Nanobody variants against a mycobacterial receiver domain protein

The target was a cyclic-phosphate processing receiver domain-containing protein from Mycobacteriales, possibly a single domain of it. The site was a largely helical surface, bordered by strands and loops, that mixed hydrophobic and polar side chains. All structures and binding outcomes here were predictions, with no experimental measurements behind them.

Target sequence: MNLWVDNLRKPPDGWTWAKTSSGAIDALCFGMVERVSLDYNLGGDDTTRSVIRWMRENSVWPREIHVHCINPVRVELLTRFIDRYRK

Starting nanobody (VHH) sequence: QLQLQESGPGLVKPSETLSLTCTVSGGSVSDRNYAWGWIRQPPGKGLEWIGHIHHNRFTLYNPSLENRVTISVDTSKNQFSLKLSSVTAADTAVYYCARGRRGRSENPNPPRTYRGQGTLVTVSS

Predicted complex (target, then binder):
Amino acid sequence: MNLWVDNLRKPPDGWTWAKTSSGAIDALCFGMVERVSLDYNLGGDDTTRSVIRWMRENSVWPREIHVHCINPVRVELLTRFIDRYRK
Amino acid sequence: QLQLQESGPGLVKPSETLSLTCTVSGGSVSDRNYAWGWIRQPPGKGLEWIGHIHHNRFTLYNPSLENRVTISVDTSKNQFSLKLSSVTAADTAVYYCARGRRGRSENPNPPRTYRGQGTLVTVSS
Repeated sequence: MNLWVDNLRKPPDGWTWAKTSSGAIDALCFGMVERVSLDYNLGGDDTTRSVIRWMRENSVWPREIHVHCINPVRVELLTRFIDRYRK
Repeated sequence: QLQLQESGPGLVKPSETLSLTCTVSGGSVSDRNYAWGWIRQPPGKGLEWIGHIHHNRFTLYNPSLENRVTISVDTSKNQFSLKLSSVTAADTAVYYCARGRRGRSENPNPPRTYRGQGTLVTVSS
């Protein structure tokens, strides 16, 4: 399964769309996600930082973790956060 | 301990609705720490996630199936179910019910997906 985590922008064709961190975690907890692509902001106080923290706490790591934020500063921050928690 | 048992017809006619039930024992479908889902494996192919439901009735479906799939929970029977409408031969597969752990447990072990034994459903005239 390919998982797109974004509250606003539509996924590529055939990707599962989770609009919240809770929805993303629900998809991830089945261990069927091979590729995930993350925006940073999910509306209000919701961010994909909580998804990454959940992945570390539960040792669930998709084979591919991508970042698709428009803002390059947020891409870099989220990428560093992923690298820090992965190992 | 936890057991998931799939039940329902093994043969479904084309254009009809595939209907399966998962009976949960050794756990509760109302437990906030878990999501409950369906997975299938067509002959000679890999596993395909169908969708899941959380205790609060929130659902997420595979986009290729979302127009035809419904997942629901019956808390009084401790069951959750799958309905897939307008089936074709392409829907022939082994169907599994599954539990995904969302929450942190007291046990530091990593979360595990727990699956039932699976049930073959054939779509054929």

Residues were numbered sequentially along each chain, without an antibody numbering scheme. The binder's three variable loops, CDR1 to CDR3, met around target F30, close to target D26, while its framework covered target T16 and M32. Each candidate was made from, and compared with, the best design so far, called the template.

The first candidate carried R102I in CDR3. Binder R102 formed a salt bridge with target D26, hydrogen-bonded to target S22, lay against target I25 and used its backbone to hydrogen-bond to target W54. With R102I in place, the binder was predicted to bind more loosely. No reliable pose emerged, but isoleucine could supply neither the charge nor the side-chain hydrogen bonds of arginine, a likely cause.

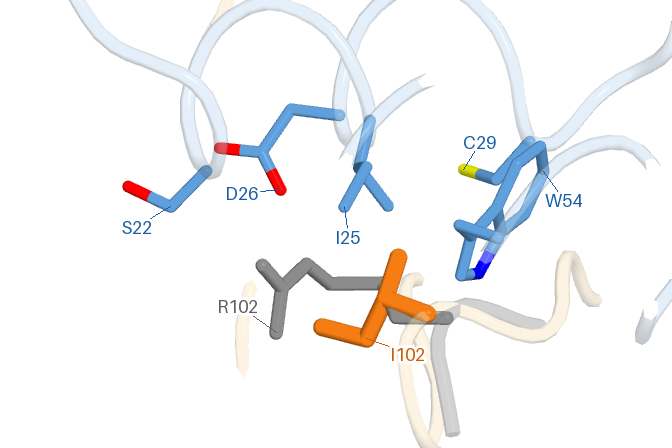
R102I is shown with the old side chain in gray, the new one in orange, and target S22, I25, D26, C29 and W54 in blue. In every panel, a dashed line is a polar contact in that particular model; the text counts only contacts that most of the models share.

Next, A35M/G37I changed two CDR1 residues: A35 rested on target F30, and G37 grazed it. Modeling suggested that the binder lost much of its affinity. The complex could not be placed with confidence. Two larger side chains may have crowded the ring, though their effects could not be separated.

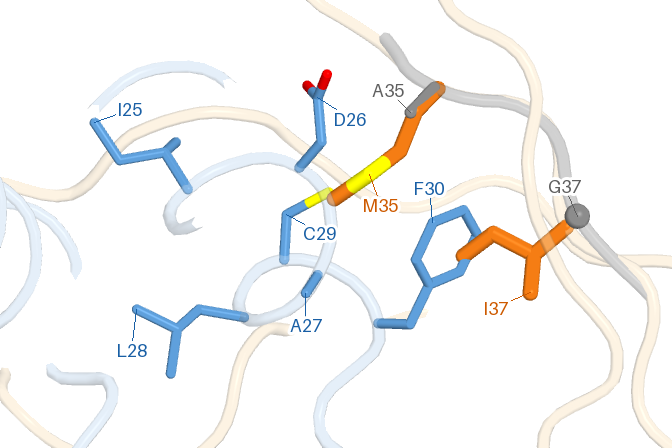
A35M/G37I is laid onto the earlier design's pose, beside target I25 through F30.

G37I/F58K paired the same substitution near target F30 with one at binder F58, a CDR2 residue without a lasting contact. After these substitutions, the binder was expected to hold on far more loosely than the template. Its pose was again uncertain. Suspicion fell on the shared G37I, although it was never tried alone.

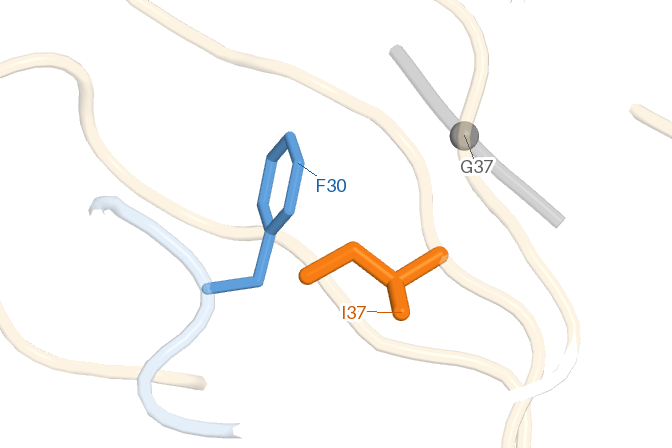
G37I is shown beside target F30.

In G100S/R102L, binder G100 had skimmed target C29 and F30, while R102 had bonded to target S22, D26 and W54. Once both were replaced, predicted binding was far weaker, and no dependable pose remained. Loss of the salt bridge probably contributed, and serine may also have disturbed a close approach that glycine allowed.

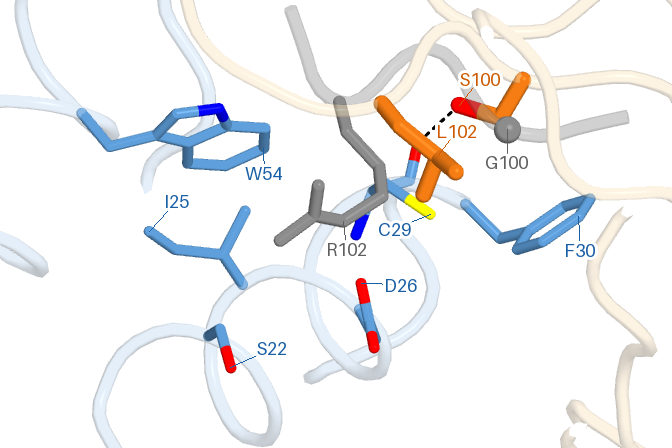
G100S/R102L is shown with target S22, I25, D26, C29, F30 and W54.

R104W replaced a CDR3 arginine that formed a salt bridge with target E57. Modeling indicated that the binder lost affinity. New contacts could not be assigned, but a neutral aromatic ring was presumably a poorer partner for glutamate.

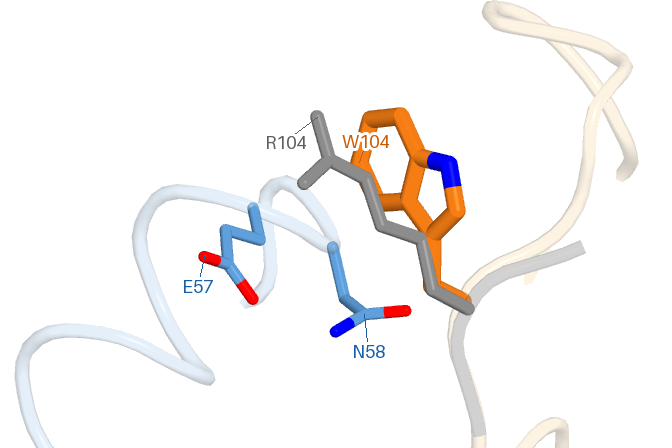
R104W is shown near target E57 and N58.

R99P/R102N changed binder R99, which brushed target F30, and R102, the partner of target S22 and D26. Afterward, the computed hold was far looser than the template's, with no trustworthy pose. Asparagine lacked arginine's reach and charge, and proline could have distorted the base of CDR3; either might have been responsible.

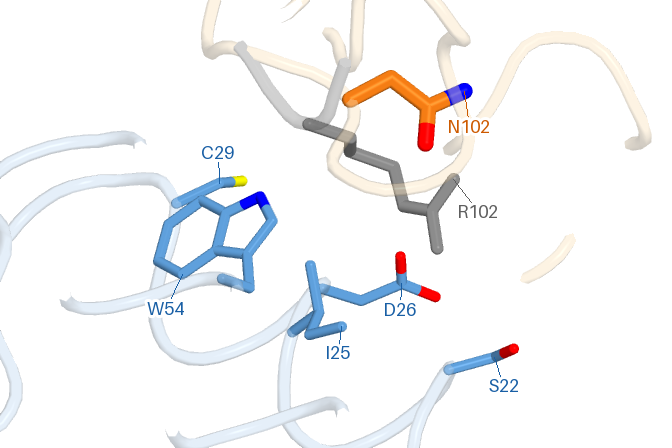
R102N is shown with target S22, I25, D26, C29 and W54.

A35V added two methyl groups to the binder alanine resting on target F30. With this substitution, the binder was predicted to bind far more tightly, and the candidate became the template. V35 lay against both target D26 and F30. Binder R112 gained contact with target V60, while R102 lost its packing against target D26 and its hydrogen bond to the target S22 backbone. The compact valine probably filled space that alanine had left empty.

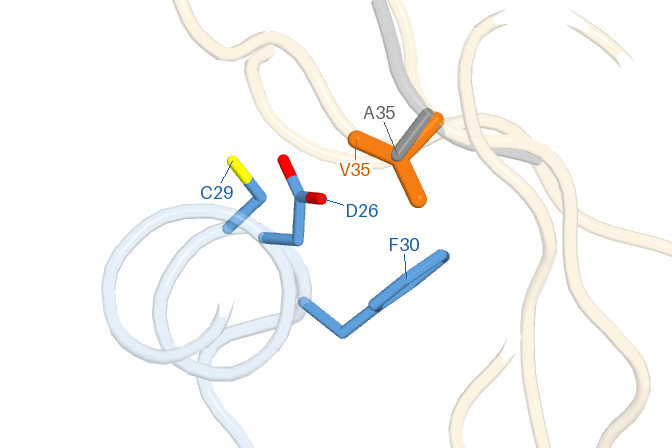
A35V is shown with target D26, C29 and F30.

R112Y replaced a CDR3 arginine that hydrogen-bonded to the backbone of target N58 and leaned on target N58 and V60. Modeling suggested a large loss of affinity. Tyrosine kept none of those contacts and only grazed target C29, while binder R102 shifted its packing from target C29 to D26. The flexible arginine apparently reached a backbone group that the rigid ring could not.

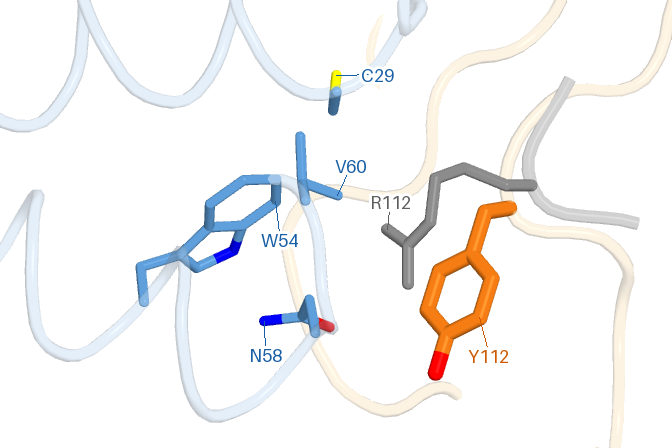
R112Y is shown with target C29, W54, N58 and V60.

F58S shrank a binder residue that had no persistent contact with the target. After it, the binder was expected to hold on about as tightly as the template, which stayed unchanged. Serine made no lasting contact either, suggesting that the ring had contributed little.

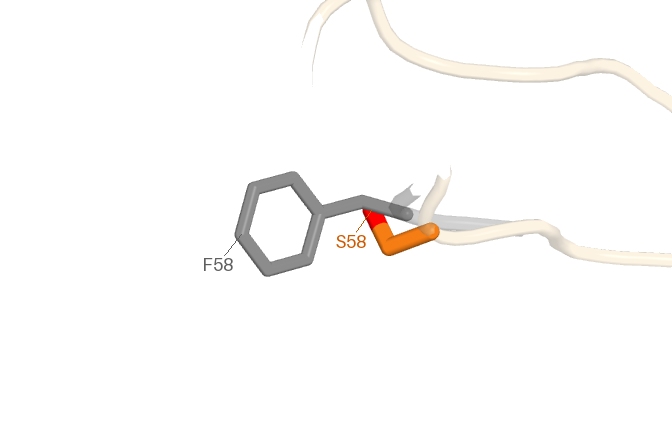
F58S is shown with no target residue close enough to draw.

G100I/R101Y altered two CDR3 neighbors with only glancing contacts, G100 to target C29 and F30, and R101 to target C29, W54 and N58. With the pair in place, modeled binding was far looser, and the pose was unresolved. Isoleucine may have found no room where glycine had sat, though the tyrosine could also have been at fault.

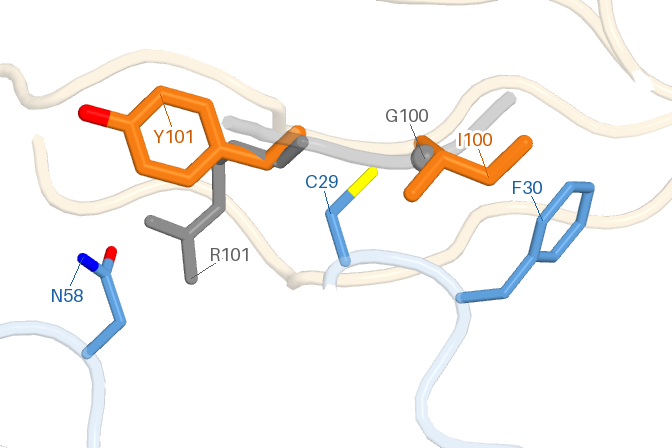
G100I/R101Y is shown with target C29, F30 and N58.

V35A/H54N trimmed the binder valine lying against target D26 and F30, and replaced a CDR2 histidine that touched and hydrogen-bonded to target D26. Modeling suggested that the binder gained affinity, and this candidate became the template. Binder N54 kept both interactions with D26, A35 retained only F30, and R102 moved its packing from target C29 to D26. Because this sequence differed from the start only by H54N, asparagine accounted for the gain over that design. Its smaller amide perhaps met the aspartate more comfortably, but the contacts did not explain why it outranked the valine variant.

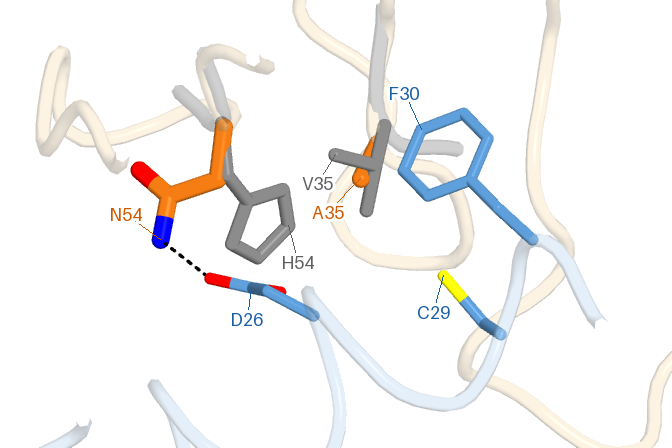
V35A/H54N is shown with target D26, C29 and F30.

A35K/R112L changed the binder alanine on target F30 along with R112, which in this template only brushed target C29 and N58 through V60. After both, the predicted hold was far looser than the template's. No reliable pose was found. Lysine may have forced a long, charged chain against the aromatic ring, while leucine removed any chance of a side-chain hydrogen bond to target N58.

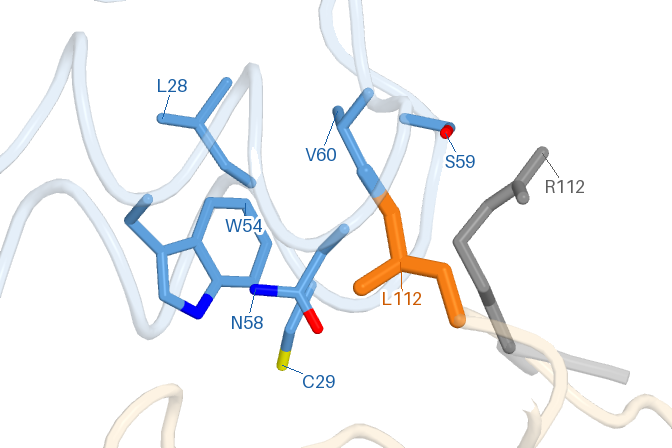
R112L is shown with target L28, C29, W54, N58, S59 and V60.

G100M put a long side chain on the binder glycine that skimmed target C29 and F30. Once it was introduced, the binder was computed to bind far more loosely and could not be confidently positioned. This single substitution implicated position 100 directly. Glycine probably mattered for its small size or its backbone freedom, despite its faint contacts.

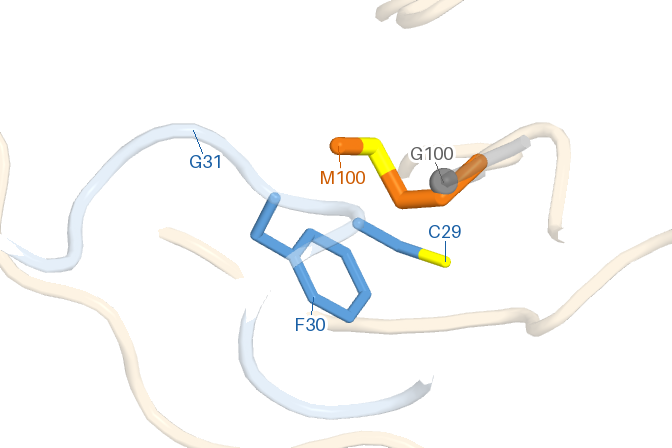
G100M is shown with target C29, F30 and G31.

N107D introduced a negative charge at a CDR3 position without a consistent target contact. Modeling suggested that the binder retained its affinity, and the template was kept. Aspartate likewise found no regular partner, probably because it lay away from the interface.

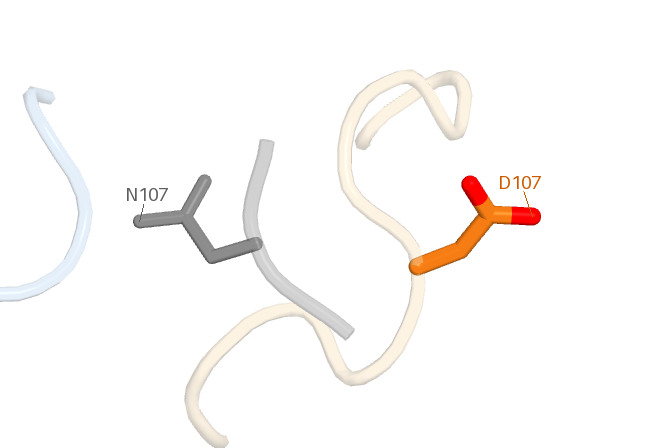
N107D is shown with the old binder laid onto the new pose and no target residue close enough to draw.

A35E/G100K replaced binder A35, which rested on target F30, and G100, which lightly touched target C29 and F30. Afterward, the binder was expected to hold on far more loosely than the template. Its placement was uncertain, but both substitutions brought bulk and charge to a hydrophobic patch, and either could have disrupted it.

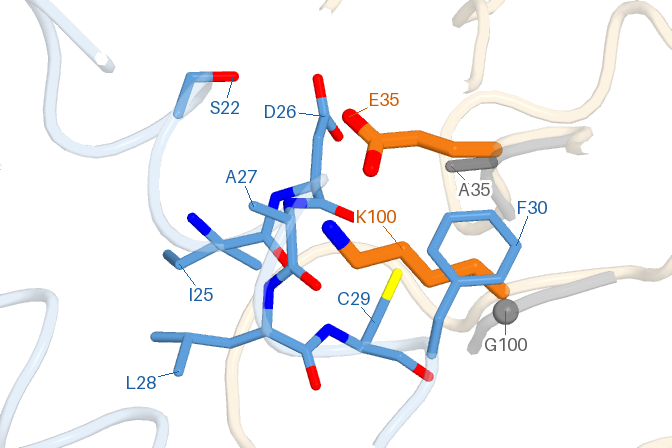
A35E/G100K is laid onto the earlier design's pose, with target S22 and I25 through F30.

R32S/A35V changed binder R32, a CDR1 residue with no stable target contact, and the alanine on target F30. With both in place, the binder was predicted to bind more tightly, and the candidate became the template. S32 remained unengaged, while V35 lay against target D26, C29 and F30. Binder N54 and R102 stopped packing against D26 but kept their polar bonds to it, and R102 gained contact with target C29. Valine was the likelier contributor, given its earlier effect, although a role for serine was not excluded.

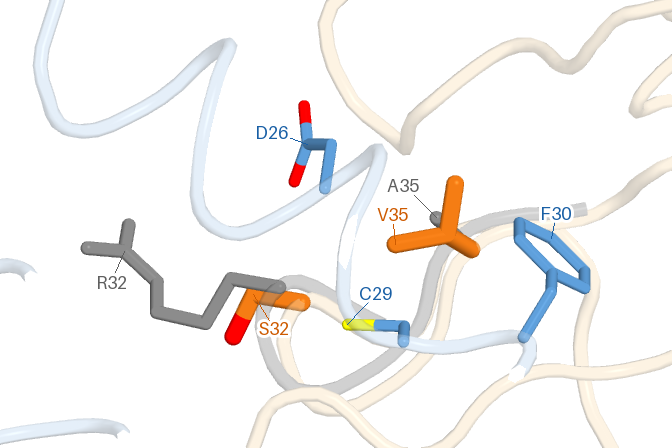
R32S/A35V is shown with target D26, C29 and F30.

This last candidate, R32S/A35V/H54N relative to the start, was the best overall. It had a confidently modeled interface and was predicted to bind far more tightly than the starting design.

Final sequence: QLQLQESGPGLVKPSETLSLTCTVSGGSVSDSNYVWGWIRQPPGKGLEWIGHINHNRFTLYNPSLENRVTISVDTSKNQFSLKLSSVTAADTAVYYCARGRRGRSENPNPPRTYRGQGTLVTVSS

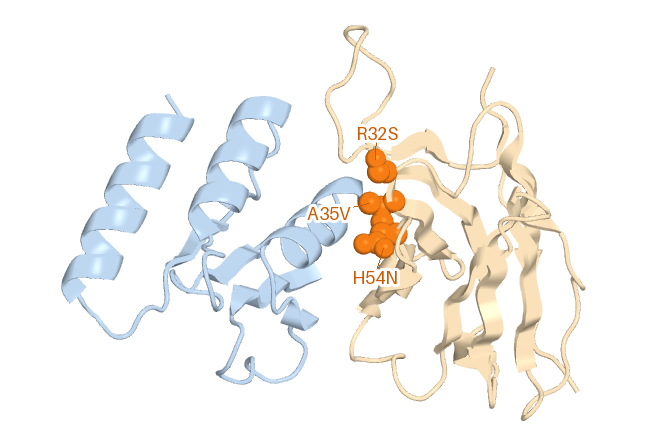
The final complex is shown with the target in pale blue, the binder in pale orange and the side chains that differ from the start as orange spheres.

Taken together, the predictions favored a snug, uncharged enclosure for target F30, formed by binder V35, H52 and A98, with T113 hydrogen-bonding to its backbone. They favored polar partners for target D26, namely asparagine at binder position 54 and arginine at 102, and they favored keeping the arginines at 104 and 112 near target E57 and N58. Binder I39, W49, L60 and P63 provided hydrophobic cover around target T16 and M32, though they were never varied. Binder positions 58 and 107 tolerated serine and aspartate, respectively. The predictions argued against replacing those three arginines or enlarging G100 and, on the evidence of paired substitutions only, against bulk at position 37 and long or charged side chains at 35.